# Fitting a helical minibinder to a bacterial acetyltransferase

How can a small protein grip a surface where greasy side chains lie among charged ones? On this bacterial ribosomal-protein-alanine N-acetyltransferase, the site combines an N-terminal loop with a helical stretch. Both offer carbon surface to cover, alongside polar groups that need either a partner or water.

Target sequence: MNKTGTRTLETSRLILRRFTIEDADDMYNNWASDPEVTEFLTWSPHPNVDFTRQLLKDWISKYEDGAYFNWVIELKENGQAIGNISVVELNEKLEAAEIGYCMSKNYWGQGIMPEALKAVMDYLFDVVNLNRVAACHDANNPKSGRVMDKAGMKLEGTLRATGKNNKGILYDKVWHSMIKSDRC

Starting binder, 64 residues: SLSELSDDELLRRQQELQARLRMLMEMQERGVGSEEEQRERAREIDRVVDVLVEVREERRRRQQ

Co-folded model of the target and the binder:
Amino acid sequence: MNKTGTRTLETSRLILRRFTIEDADDMYNNWASDPEVTEFLTWSPHPNVDFTRQLLKDWISKYEDGAYFNWVIELKENGQAIGNISVVELNEKLEAAEIGYCMSKNYWGQGIMPEALKAVMDYLFDVVNLNRVAACHDANNPKSGRVMDKAGMKLEGTLRATGKNNKGILYDKVWHSMIKSDRC
Amino acid sequence: SLSELSDDELLRRQQELQARLRMLMEMQERGVGSEEEQRERAREIDRVVDVLVEVREERRRRQQ
Repeated sequence: MNKTGTRTLETSRLILRRFTIEDADDMYNNWASDPEVTEFLTWSPHPNVDFTRQLLKDWISKYEDGAYFNWVIELKENGQAIGNISVVELNEKLEAAEIGYCMSKNYWGQGIMPEALKAVMDYLFDVVNLNRVAACHDANNPKSGRVMDKAGMKLEGTLRATGKNNKGILYDKVWHSMIKSDRC
Repeated sequence: SLSELSDDELLRRQQELQARLRMLMEMQERGVGSEEEQRERAREIDRVVDVLVEVREERRRRQQ
């Protein structure tokens, strides 16, 4: 695989780019402090913007690593950061990635996340040259599965009690993927 | 510009850039050449990646 790192990607409505420290206010206010956004995630809502700022300092320090892939989703219409999409696990031996994402609830149901996911998968397959891209969601959160379907991923199955949410409750992970041969 | 290329020309352009990128990345990983040559190759890698990203964006746009 080509370890080309996080590169700016553009879609019709979105700019997918590296975080900067100036994104902390938008991140905190638009999604990271919202308990509705974190309901089915493994991390709890951020308690204050200083927490978000410290997290972003850590994330930004990683961008010189060509195997680090983490985009803020900027909406062109208003210039706001509205979510993020990243590689949460990279298997270099298999040349495979797991994707995680979240976004402001105000922008759910508008096809924005499928649009972002398609662009990221295009980059990961056609520039980074991965063999496989996968994502999973809590079985109780079927909306996330619909995002993956709209992006062209195939349902693989459900692994029972393989996730633990931010309340310490085990949940079933539903997996979707795309492999290189699916792209044609 | 890329908008003037046919679908087949865009695909061929993508494949050529992908092959070039693999070659450049392999040479860079092995540390081929002088430090100056390695810096020049790093700049060429960046240019190739930028064009590949643009080609992929144009092909995606046509699929809509």

All structures and outcomes here are computed, not measured, and reflect how a structure prediction model rates each interface. Each candidate is built from and compared with the incumbent, the best design so far. Changes are always in the binder.

## Helix 2 and the target's N-terminal loop

Asp46 in binder helix 2 forms a salt bridge with the target's Arg7. What does D46E do?

Result: It is predicted to diminish binding. Glu46 keeps the bridge, so the contacts do not explain the loss; the longer chain may cost more to hold still.

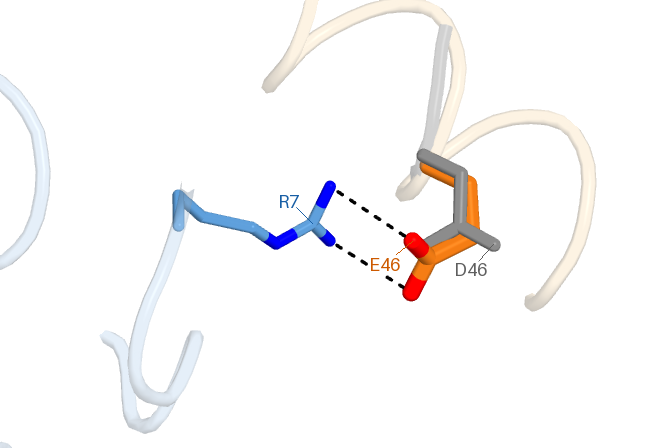
D46E beside target Arg7, with the old side chain gray, the new one orange and target residues blue. In every panel, a dashed line is a polar contact in that particular model; some don't hold up in repeat predictions, and the text doesn't count them.

Binder Ser3, in a loop, has no lasting target contact, Arg22 in helix 1 grazes the target's Asn2 and Asn129, and Val53 in helix 2 rests on its Leu9 and Tyr123. How do S3E, R22K and V53I fare together?

Result: This candidate comes out ahead in the prediction and becomes the incumbent. Glu3 stays clear of the target, Lys22 only brushes Asn2, and Ile53 adds contact with Arg7. Fuller packing is a plausible cause, but no change is isolated.

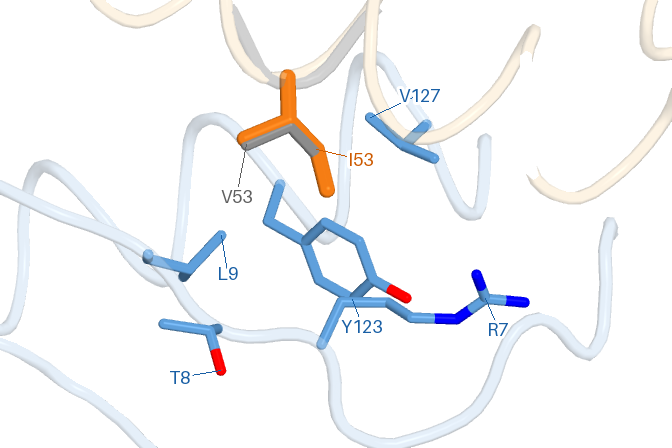
V53I among target Arg7, Leu9 and Tyr123.

Arg60 in helix 2 hydrogen-bonds to the backbone of target Glu10, lies against Ala119 and pairs with Asp122. What follows from R60Y?

Result: The candidate is predicted to bind worse. Tyr60 trades those contacts for packing on target Thr11, and binder Arg56 loses target Asp126. A neutral ring probably suits these acidic surroundings less well.

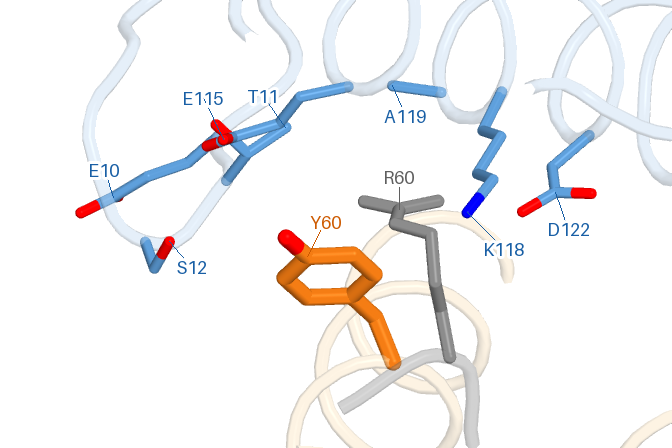
R60Y near target Glu10, Thr11, Ala119 and Asp122.

Glu57 in helix 2 leans on target Glu10 and hydrogen-bonds to its backbone. What happens with E57K?

Result: Predicted binding is about unchanged, and the incumbent stays. Lys57 swaps the hydrogen bond for a salt bridge to Glu10, while binder Arg60 leaves the Glu10 backbone and Ala119 to approach the target's positive Lys118. Gains and losses may cancel.

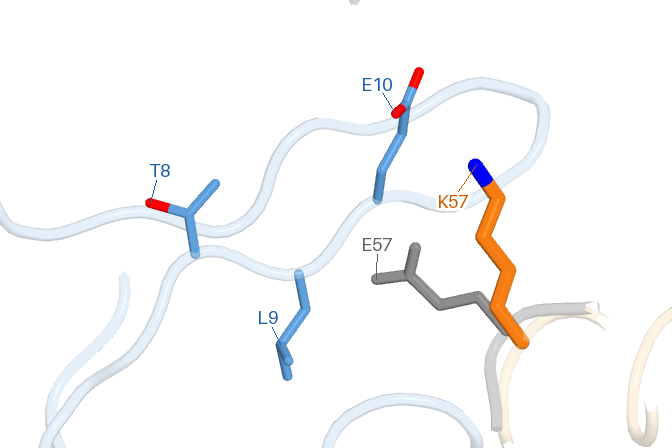
E57K beside target Leu9 and Glu10.

Binder Ile53 nestles against the target's Arg7, Leu9 and Tyr123. How does I53W compare?

Result: It comes out far behind in the prediction, and the model cannot place the binder reliably. The indole is probably too bulky for this spot.

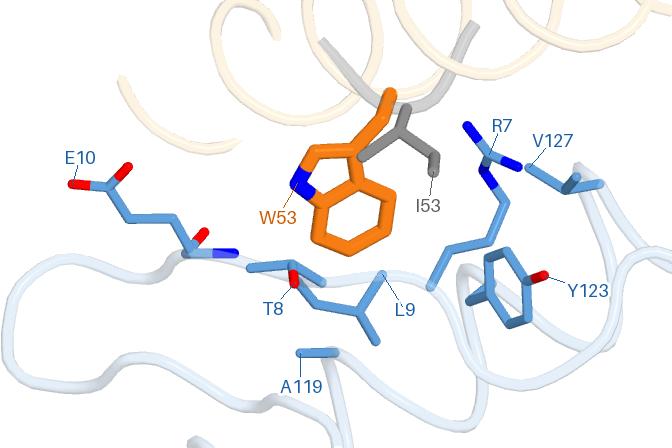
I53W among target Arg7, Leu9 and Tyr123.

Binder Arg60 spans the target's Glu10, Ala119 and Asp122. What is the effect of R60K?

Result: The change is predicted to diminish binding greatly. Lys60 keeps only the Asp122 bridge, and binder Leu52, Ile53 and Glu57 also lose contacts. Arginine's broad guanidinium group may link loop and helix better than either replacement, though the contacts leave unclear why lysine costs more than tyrosine.

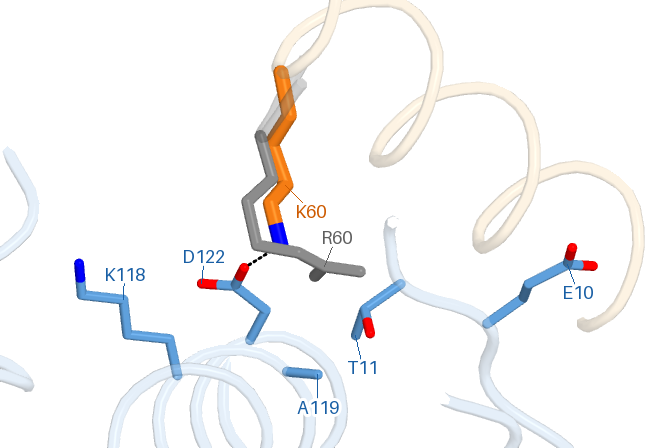
R60K near target Glu10, Ala119 and Asp122.

In helix 1, Leu21 sits on target Asn2 and Lys22 skims it, while Glu57 in helix 2 holds target Glu10. What do L21F, K22S and E57D do together?

Result: The candidate is predicted to bind far worse, and its placement is uncertain. Crowding by the new ring and the shorter reach at 57 are both possible causes that cannot be separated here.

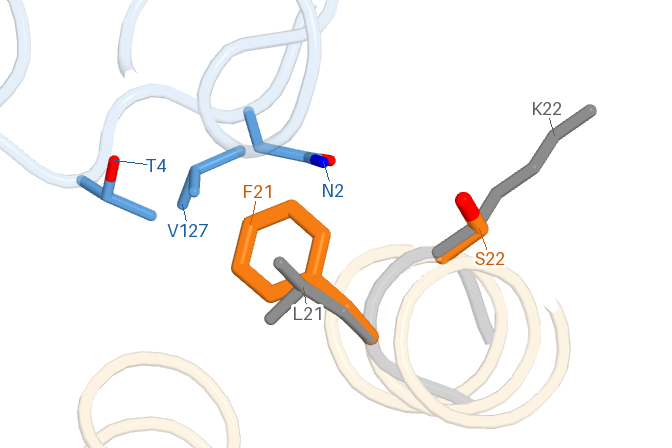
L21F and K22S, laid onto the incumbent's pose, near target Asn2, Thr4 and Val127.

Arg39 and Arg43 in helix 2 make no persistent target contact, whereas Glu57 engages target Glu10. What comes of R39A, R43K and E57N?

Result: The prediction is roughly level, so none is kept. Ala39 and Lys43 remain off the interface, Asn57 hardly reaches Glu10, and binder Arg60 loses its backbone hydrogen bond. Those bonds to Glu10 appear dispensable in this combination.

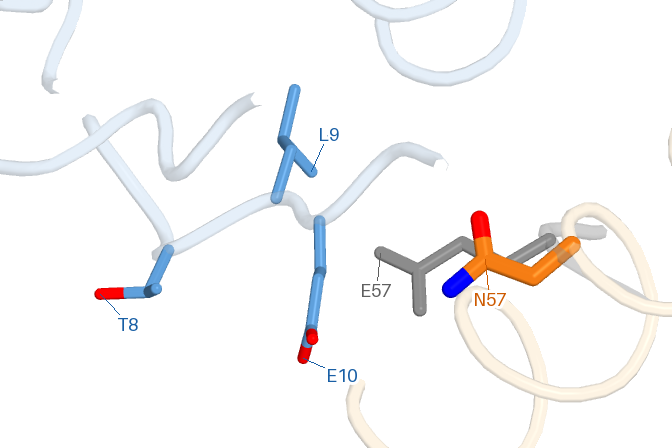
E57N beside target Leu9 and Glu10.

## Helix 2 against the target's helical face

Binder Arg56 forms salt bridges with target Asp122 and Asp126 and lies near the target's Arg183. What does R56M do?

Result: It is predicted to boost binding greatly and gives the new incumbent. Met56 packs against Asp122, Asp126 and Val127. Ending the repulsion from Arg183, and no longer having to strip water from a charged side chain, may outweigh the lost bridges.

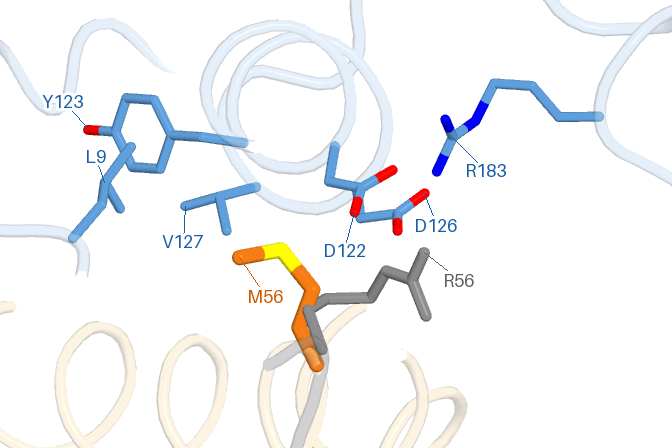
R56M among target Asp122, Asp126, Val127 and Arg183.

Leu52 in helix 2 covers target Val127. How does L52N fare?

Result: It comes out behind in the prediction. Asn52 still meets Val127, but a polar amide is probably a poorer partner for valine's methyl groups. Binder Met25 also slips off target Thr4, while binder Gln14 gains contact with Asp126.

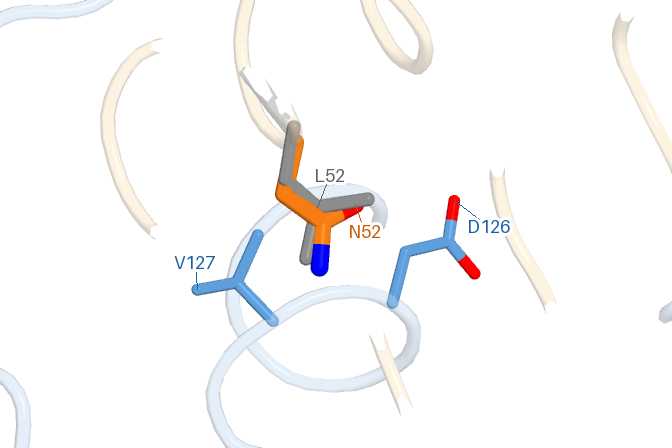
L52N beside target Asp126 and Val127.

## Helix 1 and the far end of helix 2

Met25 in helix 1 lies across the target's Asn2, Lys3 and Thr4. What follows from M25A?

Result: Predicted binding holds about steady, and Met25 is retained. Ala25 touches only Asn2, while binder Leu21 picks up target Val127. Either that compensates, or covering the target's N-terminus adds little.

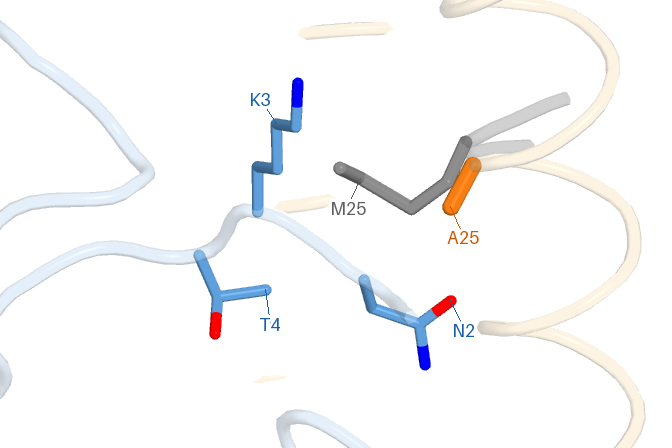
M25A beside target Asn2, Lys3 and Thr4.

Binder Glu57 now contacts target Leu9 and Glu10, with a hydrogen bond to the latter's backbone. What does E57D do alone?

Result: The candidate is predicted to bind worse. Asp57 scarcely touches Glu10. It may keep the drawback of a negative charge near Glu10 without the reach to bond there, a drawback that lysine and asparagine avoid.

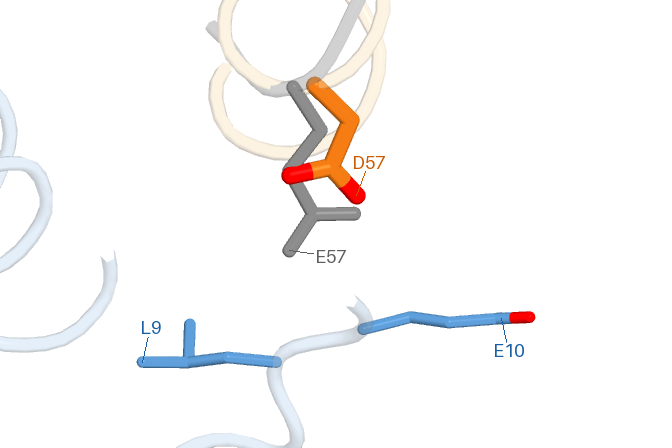
E57D beside target Leu9 and Glu10.

Binder Met56 rests on the target's Asp122, Asp126 and Val127. How does M56V compare?

Result: It comes out ahead in the prediction and takes over as incumbent. Val56 keeps both aspartate contacts, although it and binder Val49 no longer touch Val127. The contacts do not explain the gain; a compact, uncharged side chain may simply settle in more easily.

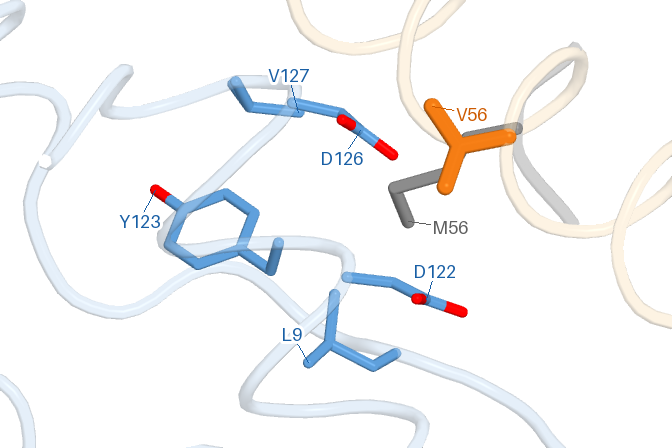
M56V among target Asp122, Asp126 and Val127.

Gln18 in helix 1 hydrogen-bonds to the backbone of target Asp126. What is the effect of Q18N?

Result: This change is predicted to diminish binding. Asn18 makes the same bond, leaving no obvious cause. Its shorter reach or weaker preference for helices could be responsible.

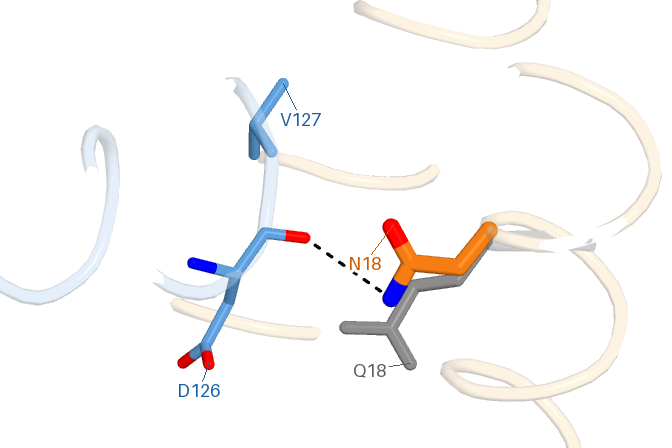
Q18N beside target Asp126 and Val127.

## The middle of helix 2

Binder Lys22 brushes target Asn2, Leu52 covers Val127, and Glu57 bonds to Glu10. What happens with K22R, L52Y and E57I?

Result: The trio falls far behind in the prediction, with no dependable binding arrangement. Tyrosine may crowd Val127, and isoleucine's side chain cannot hydrogen-bond, but neither can be singled out.

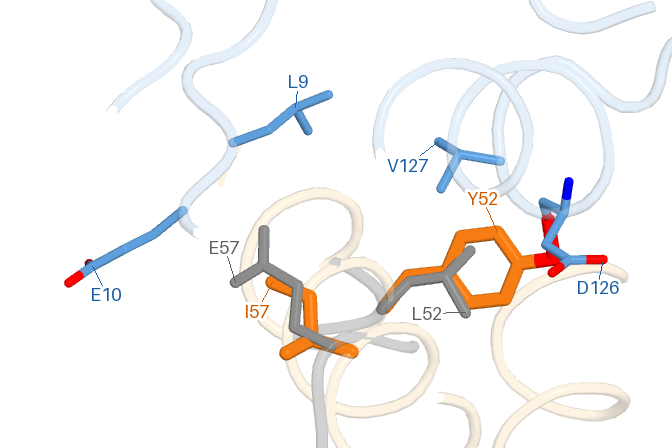
L52Y and E57I near target Glu10 and Val127.

Binder Asp50 grazes target Arg7, Leu52 meets Val127, and Ile53 contacts Arg7, Leu9 and Tyr123. How do D50T, L52F and I53V fare?

Result: This candidate is predicted to bind far worse, and the model finds no trustworthy docking. Like the previous one, it puts a ring at 52, which suggests limited room without establishing it.

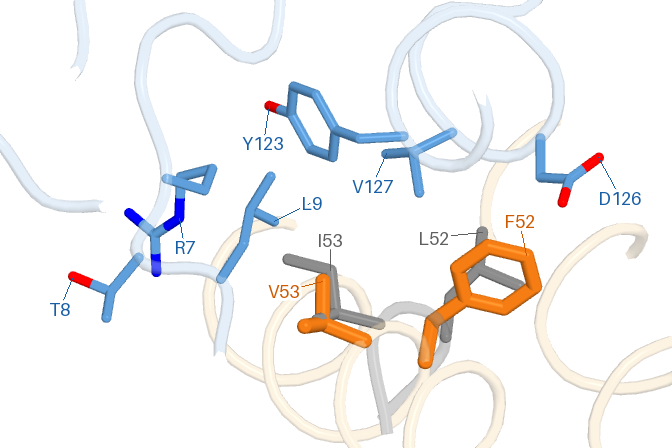
I53V and L52F near target Arg7, Leu9, Tyr123 and Val127.

Binder Val49 tucks against the target's Thr4 and Arg7. What does V49Q do?

Result: It is predicted to diminish binding sharply. Gln49 keeps both contacts and hydrogen-bonds to Arg7, and binder Asp50 gains a salt bridge there, while Met25 loses Thr4. The added polar contacts do not explain the drop; a small nonpolar group may just fit better.

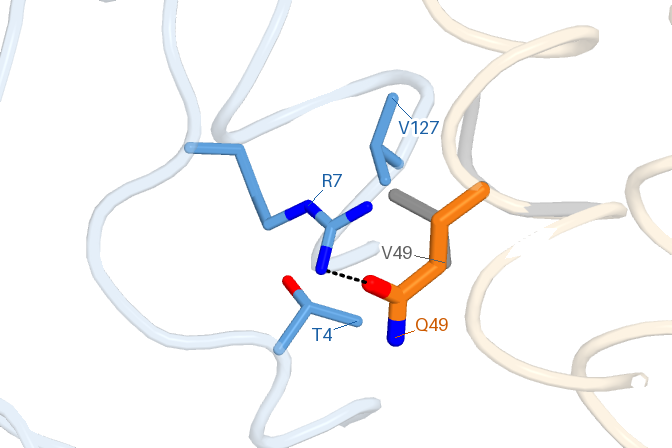
V49Q among target Thr4, Arg7 and Val127.

## The whole interface

The best design carries S3E, R22K, V53I and R56V. It has a confidently modelled interface and is predicted to bind far better than the start.

Final binder: SLEELSDDELLRRQQELQARLKMLMEMQERGVGSEEEQRERAREIDRVVDVLIEVVEERRRRQQ

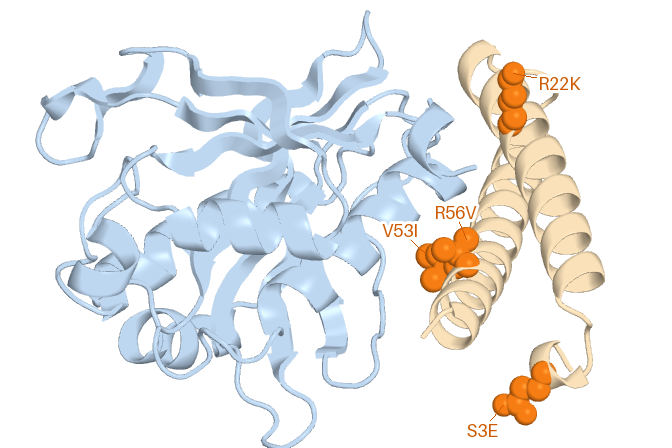
The final complex, with the target pale blue, the binder pale orange and side chains that differ from the start as orange spheres.

The predictions favor an aliphatic strip along binder helix 2: Val49 on target Thr4 and Arg7, Leu52 on Val127, Ile53 on Arg7, Leu9 and Tyr123, and Val56 on Asp122 and Asp126. Despite those aspartates, position 56 does better with a nonpolar side chain than with arginine.

Around the strip, they favor specific polar residues: binder Asp46 for target Arg7, Gln18 for the Asp126 backbone, and Arg60 for Asp122 and the Glu10 backbone. Positions 25 and 57 are more forgiving.

They disfavor amides at 49 and 52, tryptophan at 53, aspartate at 57, tyrosine or lysine at 60, and even small length changes at 18 and 46. Rings at 21 and 52 are suspect, though tested only alongside other changes.